Side chains at the interface of a minibinder and a thioesterase

The target is a thioesterase, or possibly one domain of it: MQTYKLPKDHNFQFTVNKKQVNKNKTLKTSILYHKIEATVTSSLNLHQPASSISFKSIEFDFIKNAFLNDKLIIHNYIKKLSDSEVILHITVSKKAEKERNIICKAVFGYNFLNGS

The starting design is a minibinder of 81 residues: MSELEKEIQELAKTDFEKLKGLKEVWIANIYLITFGSYFETVAPSKEEAIEFIKRAYALIDSHWSDGILKFQIYKVLLPNN

Folding the sequences together gives this model.
């Protein structure tokens, strides 16, 4: 299969602000979900061929809380499983840590639908 | 069971009338790790499955609960009868 080059370093950065946190200063899960979803949508728009693409599945694993003023990186990796299936791996980590401090992982699954 | 869990349980109720005649349904589930509790709903569309998860997030946020959880959404094809 001739392939379009898949970007591995498609990332987005943001700093958690006070409008995005609960009273205990933790990042609201809904905000993090929306940011991840926006990243996925952007990546899919860059790779959408003439065939239609349909949503298949989501898995989310919220591992740790992020806090007010944390600087987060949403890292996106696209993997093509077959001629008709692609998955996007999302990892969200804290920027300022010496060790990789992953707070969330997600996997979005899509099918390509050629004329169906 | 906590108030959060009771609210999510109510939200997870499947409306079986909406599923009649469909060739596919959508499973949405959420595991609240802090509570050790699991909730699952069957939705007639991906939009409604996503809406369940989003409403669950809103409840988690309103209760100031931590966001340590897992969720999954996927499609299931139904037999043609």
């Amino acid at each position: 299969m001739q392939t379009y080059k898949l970007p591995k370093d498609h990332n987005f950065q943001f700093t958690v602000n006070k409008k995005q946190v609960n009273k205990n200063k933790t990042l609201k899960t809904s905000i993090l979900y929306h940011k991840i979803e926006a990243t996925v949508t952007s990546s899919l728009n860059l790779h959408q061929p003439a065939s239609s693409i349909s949503f298949k599945s989501i898995e989310f694993d919220f591992i740790k809380n992020a806090f007010l003023n944390d600087k987060l990186i949403i890292h996106n990796y696209i993997k093509k499983l077959s001629d008709s299936e692609v998955i996007l791996h999302i990892t969200v980590s804290k920027k300022a840590e010496k060790e990789r401090n992953i707070i969330c992982k997600a996997v979005f699954g899509y099918n390509f639908l050629n004329g169906s | 069971m906590s108030e959060l869990e009771k609210e999510i349980q109510e939200l997870a109720k499947t409306d079986f009338e909406k599923l009649k005649g469909l060739k596919e349904v959508w499973i949405a589930n959420i595991y609240l790790i802090t509570f050790g509790s699991y909730f699952e709903t069957v939705a007639p569309s991906k939009e409604e499955a996503i809406e369940f998860i989003k409403r669950a997030y809103a409840l988690i946020d309103s209760h100031w609960s931590d966001g340590i959880l897992k969720f999954q959404i996927y499609k299931v094809l139904l037999p043609n009868n």

The site consists of a target strand, running through F55, I58, F60 and F62, and a neighbouring helix carrying T29, S30 and Y33. The binder's third strand lies alongside the target strand, with binder L69, F71 and I73 making backbone hydrogen bonds to target F62, F60 and I58, respectively. The binder's second helix brings its K54, Y57 and D61 against the target helix and the adjoining loop.

The structures and the effects on binding all come from a model's predictions, and nothing has been measured. Each step alters the best design so far, called the parent, and is compared with it. Substitutions always refer to the binder.

Step 1 is I68F/F71Y, and for this variant the predicted affinity declines sharply. In the parent, binder I68 rests against target K64, while binder F71 sits among target Y33, I58, F60 and F62. The variant cannot be placed reliably on the target, so there are no new contacts to inspect. A hydroxyl in that largely nonpolar cluster may be costly, but the bulkier loop residue could also contribute. Both substitutions are dropped.

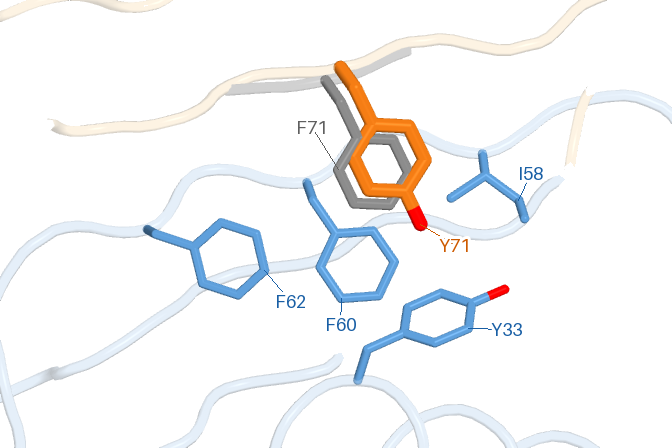
Binder F71Y with target Y33, I58, F60 and F62, showing the old side chain in gray, the new one in orange and the target residues in blue. These views use one predicted model apiece and draw its polar contacts as dashes; the text counts only contacts that most of the models share.

Step 2 makes W64D. According to the prediction, this variant binds better than the parent. The loop residue touches target K23 both before and after, and binder W26 gains a contact with target K56. A small, negatively charged side chain plausibly suits a lysine neighbour better than a large indole does. This variant becomes the parent.

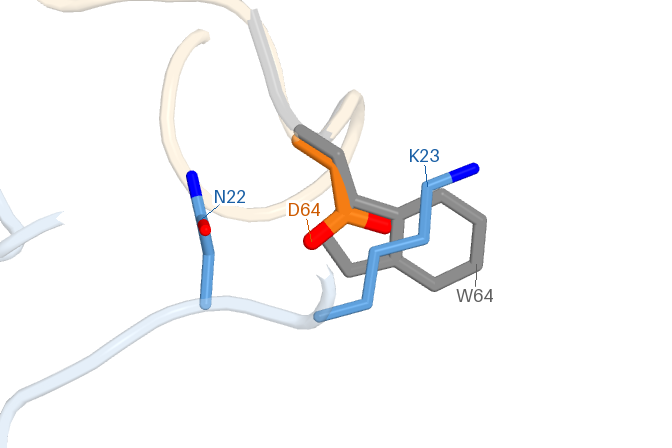
Binder W64D beside target N22 and K23.

Step 3 is K46L/G67Y: predicted binding goes down. Leucine at binder position 46 lies against target F55, as lysine did. Binder G67 grazes target T29, F62 and N65, whereas tyrosine retains only the faint contact with N65. Glycine allows backbone angles that other residues resist, so the loop may be strained, although neither substitution is tested alone. The parent stays.

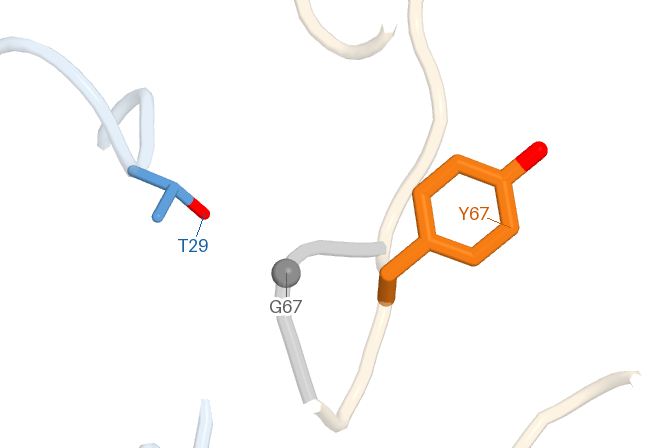
Binder G67Y with target T29.

If K70F/I73K is made, as in step 4, the binder is expected to bind far worse. In the parent, binder K70 lies against target D61, and binder I73 touches target F55 while pairing with the backbone of I58. The variant has no dependable bound arrangement. It removes a positive charge beside an acid and introduces one beside hydrophobic residues, and either could be harmful. Neither is kept.

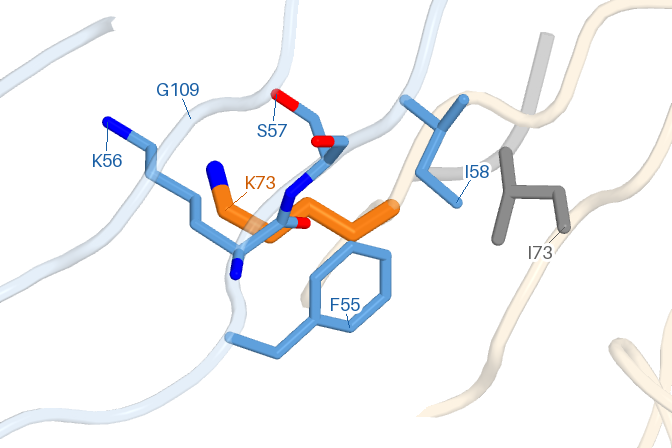
Binder I73K laid onto the parent's pose, with target F55, K56, S57 and I58.

For the L69I/F71I variant of step 5, the computed affinity declines. Both binder positions preserve their backbone hydrogen bonds, and I69 still touches target F62. Binder I71, however, loses the packing that phenylalanine had with target Y33, I58, F60 and F62. The missing ring is the likelier cause, suggesting that strand pairing cannot make up for poor side-chain filling. The parent is retained.

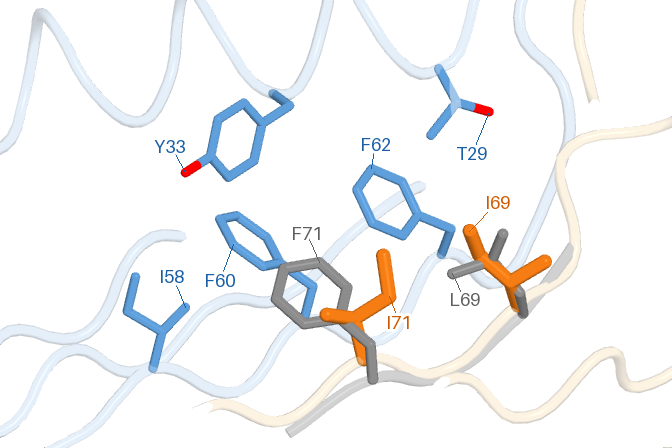
Binder L69I/F71I with target T29, Y33, I58, F60 and F62.

Step 6 makes K23S, which according to the prediction binds no differently from the parent. This is the binder's own K23, a loop residue, and neither it nor the serine has a lasting contact with the target. An unchanged result fits that location, and the lysine stays.

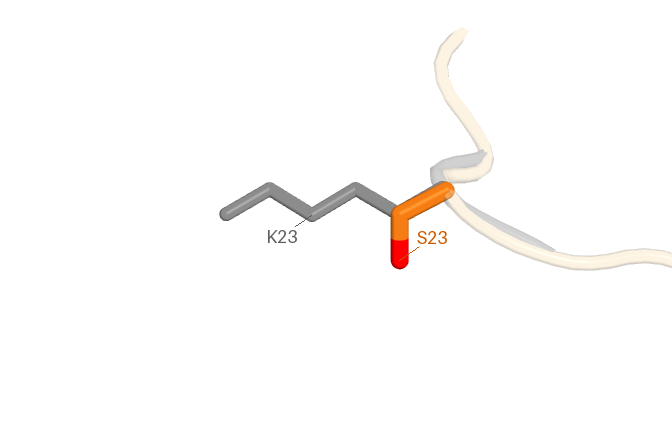
Binder K23S, with no target residue near enough to draw.

Step 7 is I73L: predicted binding stays put. Leucine preserves the contact with target F55 and the backbone bond to target I58, although binder W26 loses touch with target K56. Position 73 appears to tolerate different branching when size and hydrophobicity are conserved. The parent keeps its isoleucine.

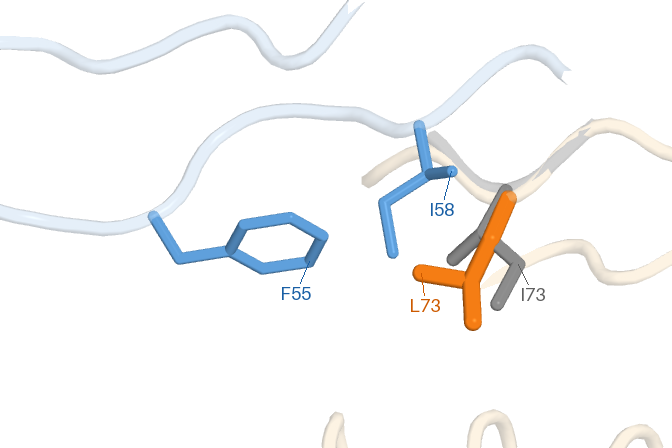
Binder I73L beside target F55 and I58.

If W26H/Q72K is made, in step 8, the binder is predicted to bind better. On the binder's third strand, Q72 only brushes target I58 and E59, whereas lysine lies against E59 and forms a salt bridge with it. On the first strand, binder H26 keeps the tryptophan's contact with target F55 but not with K56. Binder K75 also gains a hydrogen bond to the backbone of target F55. The new charge pair is an attractive explanation, but its share cannot be separated from that of the histidine. Both substitutions pass into the new parent.

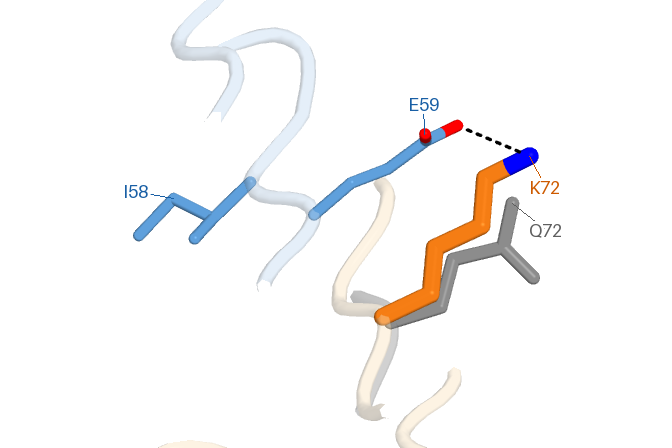
Binder Q72K with target I58 and E59.

Step 9 is I73R, and the modelled affinity falls steeply. Isoleucine provides packing against target F55 and a backbone bond to target I58; with arginine, the model finds no convincing complex. A long, charged side chain probably fits poorly on this hydrophobic patch. That reading agrees with the tolerance of leucine and suggests that lysine contributed to the loss in step 4. Arginine is discarded.

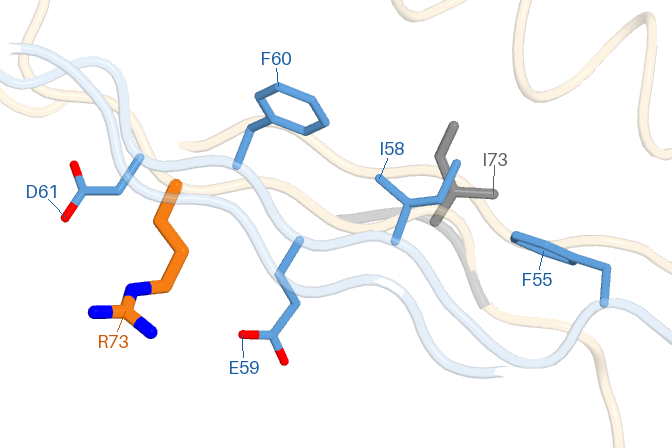
Binder I73R laid onto the parent's pose, with target F55, I58, E59, F60 and D61.

According to the prediction, the D64N variant of step 10 binds about as well as the parent. Binder D64 by now forms a salt bridge with target K23, while asparagine only skims target K23 and N24. Losing the bridge costs little, so the gain in step 2 may owe more to replacing tryptophan with a small polar residue than to charge. Aspartate remains.

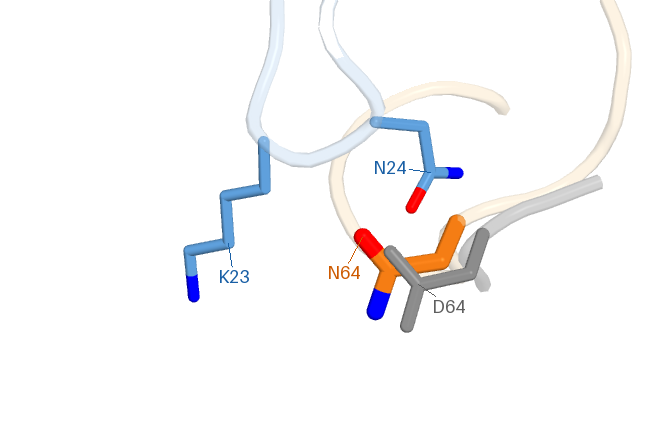
Binder D64N beside target K23 and N24.

Step 11 is F71N/I73T: computed binding goes down a long way. The parent's side chains at these strand positions cover target Y33, F55, I58, F60 and F62 between them. Both replacements are smaller and more polar, and no trustworthy pose emerges. The likely cause is lost hydrophobic packing at the centre of the interface, though the loss cannot be apportioned. The parent is unchanged.

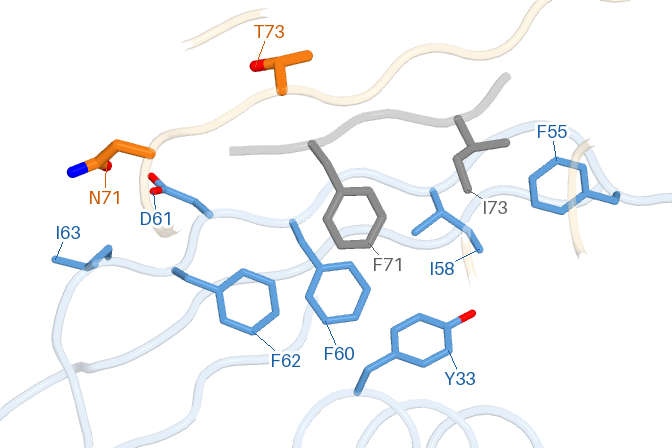
Binder F71N/I73T laid onto the parent's pose, with target residues including Y33, F55, I58, F60 and F62.

If F71Y is made alone, in step 12, the binder is expected to bind worse. Tyrosine keeps the backbone bond to target F60 and the packing with F60 and F62, but loses that with target Y33 and I58. The cluster seems to accommodate the added hydroxyl poorly, and phenylalanine stays. The decline is milder than in step 1, which hints that I68F did harm there too, although the parents differ.

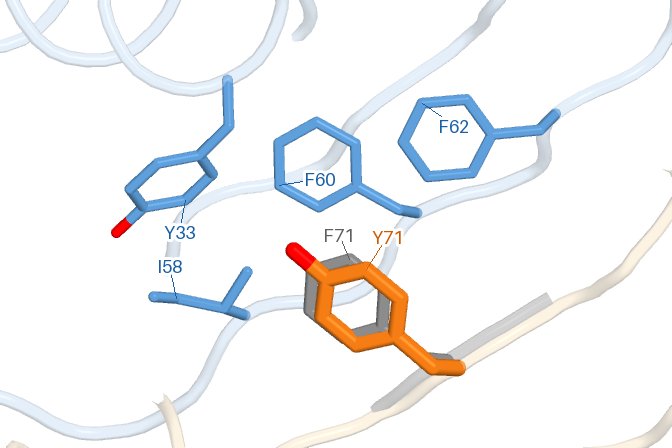
Binder F71Y among target Y33, I58, F60 and F62.

For Y57L/S65Y, in step 13, the predicted affinity improves. In the parent's second helix, Y57 touches target T29 and F62; leucine instead meets T29, S30 and Y33 on the target helix. Other contacts appear along the binder helix: I50 reaches target I58, K54 forms a salt bridge with target E37, and D61 hydrogen-bonds to the backbone of target T29. In the binder loop, Y65 grazes target N22 where serine had no stable partner, and I68 loses its contact with target K64. The smaller leucine may let the helices settle together more closely, but the tyrosine could contribute as well. The pair is carried forward as the new parent.

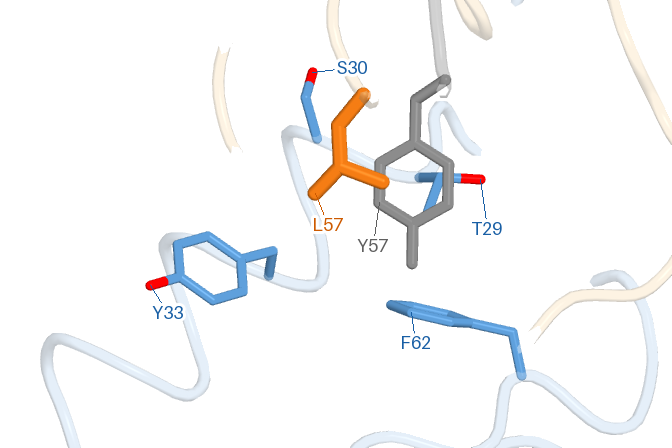
Binder Y57L with target T29, S30, Y33 and F62.

Step 14 makes Y65N/K72R, and the model has it binding no differently from the parent. Binder position 65 stays in marginal contact with target N22, and arginine lies against target E59 as lysine does. Nearby loop contacts are exchanged, with binder I68, for example, moving from target F62 to K64. Position 65 seems not to need a ring, and either positive residue appears to serve at 72. The parent stands.

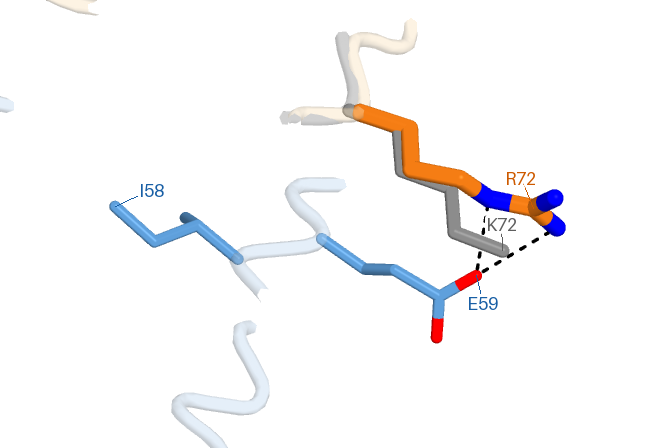
Binder K72R beside target I58 and E59.

Step 15 is L69I/K75H: expected binding stays level. Binder I69 keeps the backbone bond and packing with target F62 and also reaches target T29. Binder H75 gives up the lysine's hydrogen bond to the backbone of target F55, but still pairs with target K56 and now rests against it. Small gains and losses may cancel, and neither substitution is adopted. The tolerance of L69I here supports F71I as the main problem in step 5.

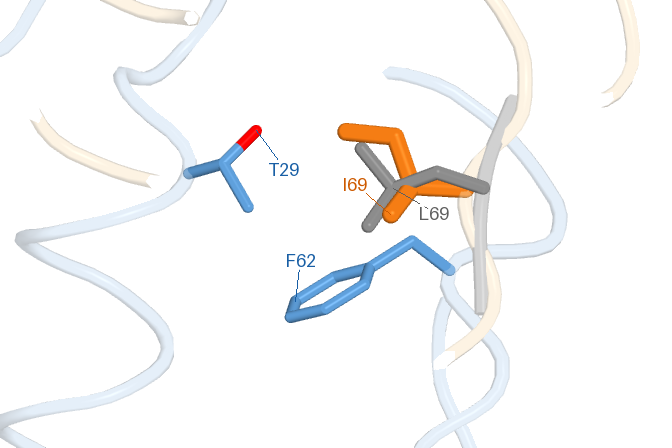
Binder L69I with target T29 and F62.

If Y74H is made, in step 16, the binder is predicted to bind equally well. Either ring makes only glancing contact with target K56 and S57. Side chains alternate between the faces of a strand, so binder position 74 should point away from the face bearing F71 and I73, which may explain its tolerance. Tyrosine is retained.

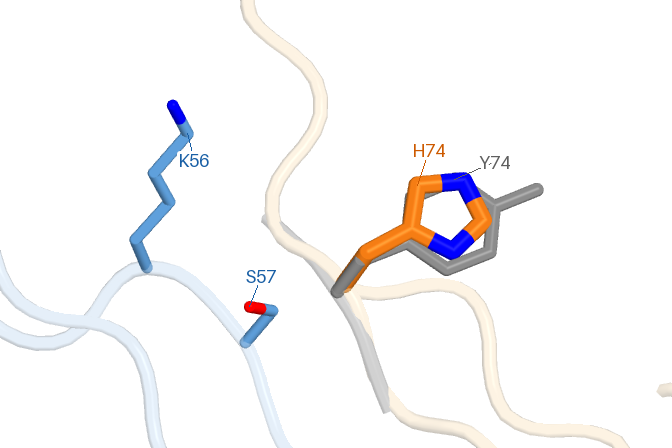
Binder Y74H beside target K56 and S57.

For I50L, in step 17, the computed affinity holds steady. Isoleucine in the binder's second helix sits against target I58, whereas leucine only brushes target Y33, E37 and I58. Meanwhile binder K54 gains a contact with target H34. Either these shifts offset each other or the packing at position 50 matters little. The substitution is not kept.

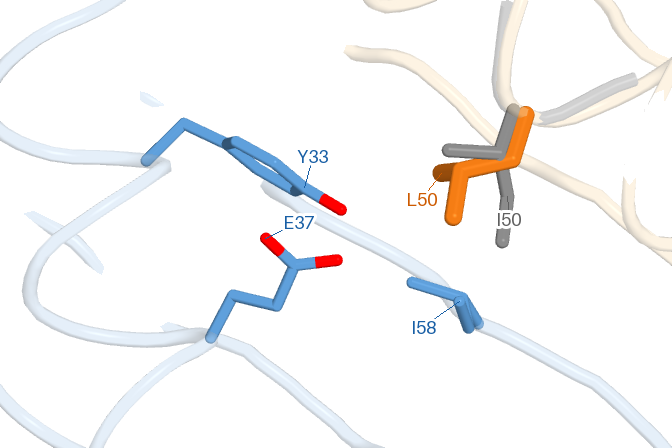
Binder I50L with target Y33, E37 and I58.

The best design overall comes from step 13. It carries W26H/Y57L/W64D/S65Y/Q72K, has a confidently modelled interface, and is predicted to bind far better than the start.

Its sequence is: MSELEKEIQELAKTDFEKLKGLKEVHIANIYLITFGSYFETVAPSKEEAIEFIKRALALIDSHDYDGILKFKIYKVLLPNN

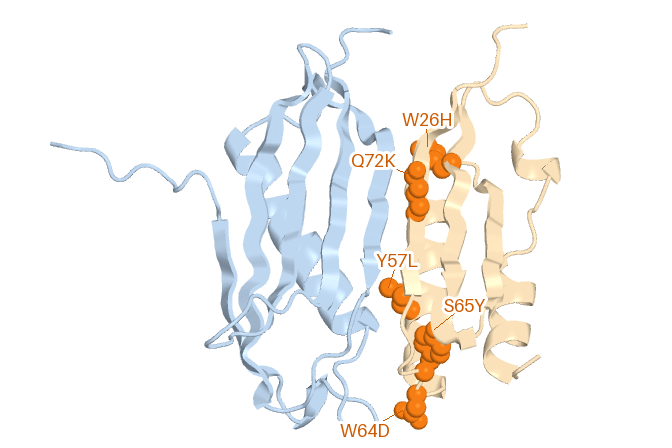
The whole final complex, with the target in pale blue, the binder in pale orange and the side chains that differ from the start as orange spheres.

The predictions favour a binder strand that pairs with the target backbone from K56 to F62 and presents well-fitted hydrophobic side chains. Binder position 71 does best with phenylalanine, which reaches target Y33, I58, F60 and F62. Position 73, against target F55 and I58, accepts isoleucine or leucine, and position 69, against target F62, appears to do the same.

Around this core, the favoured designs have a positive side chain at binder position 72 facing target E59, and a small polar one at 64 near target K23. They also have leucine at 57 against the target helix, flanked by polar contacts from binder K54 and D61. The evidence for K72 is shared with H26, and that for L57 with Y65. Binder positions 23, 50, 65, 74 and 75 tolerate the alternatives tried.

The predictions argue against charge at binder position 73 and against a hydroxyl or a smaller side chain at 71. Large aromatic residues at 67, 68 and 70, and leucine at 46, also merit caution, although each appears only in a paired substitution.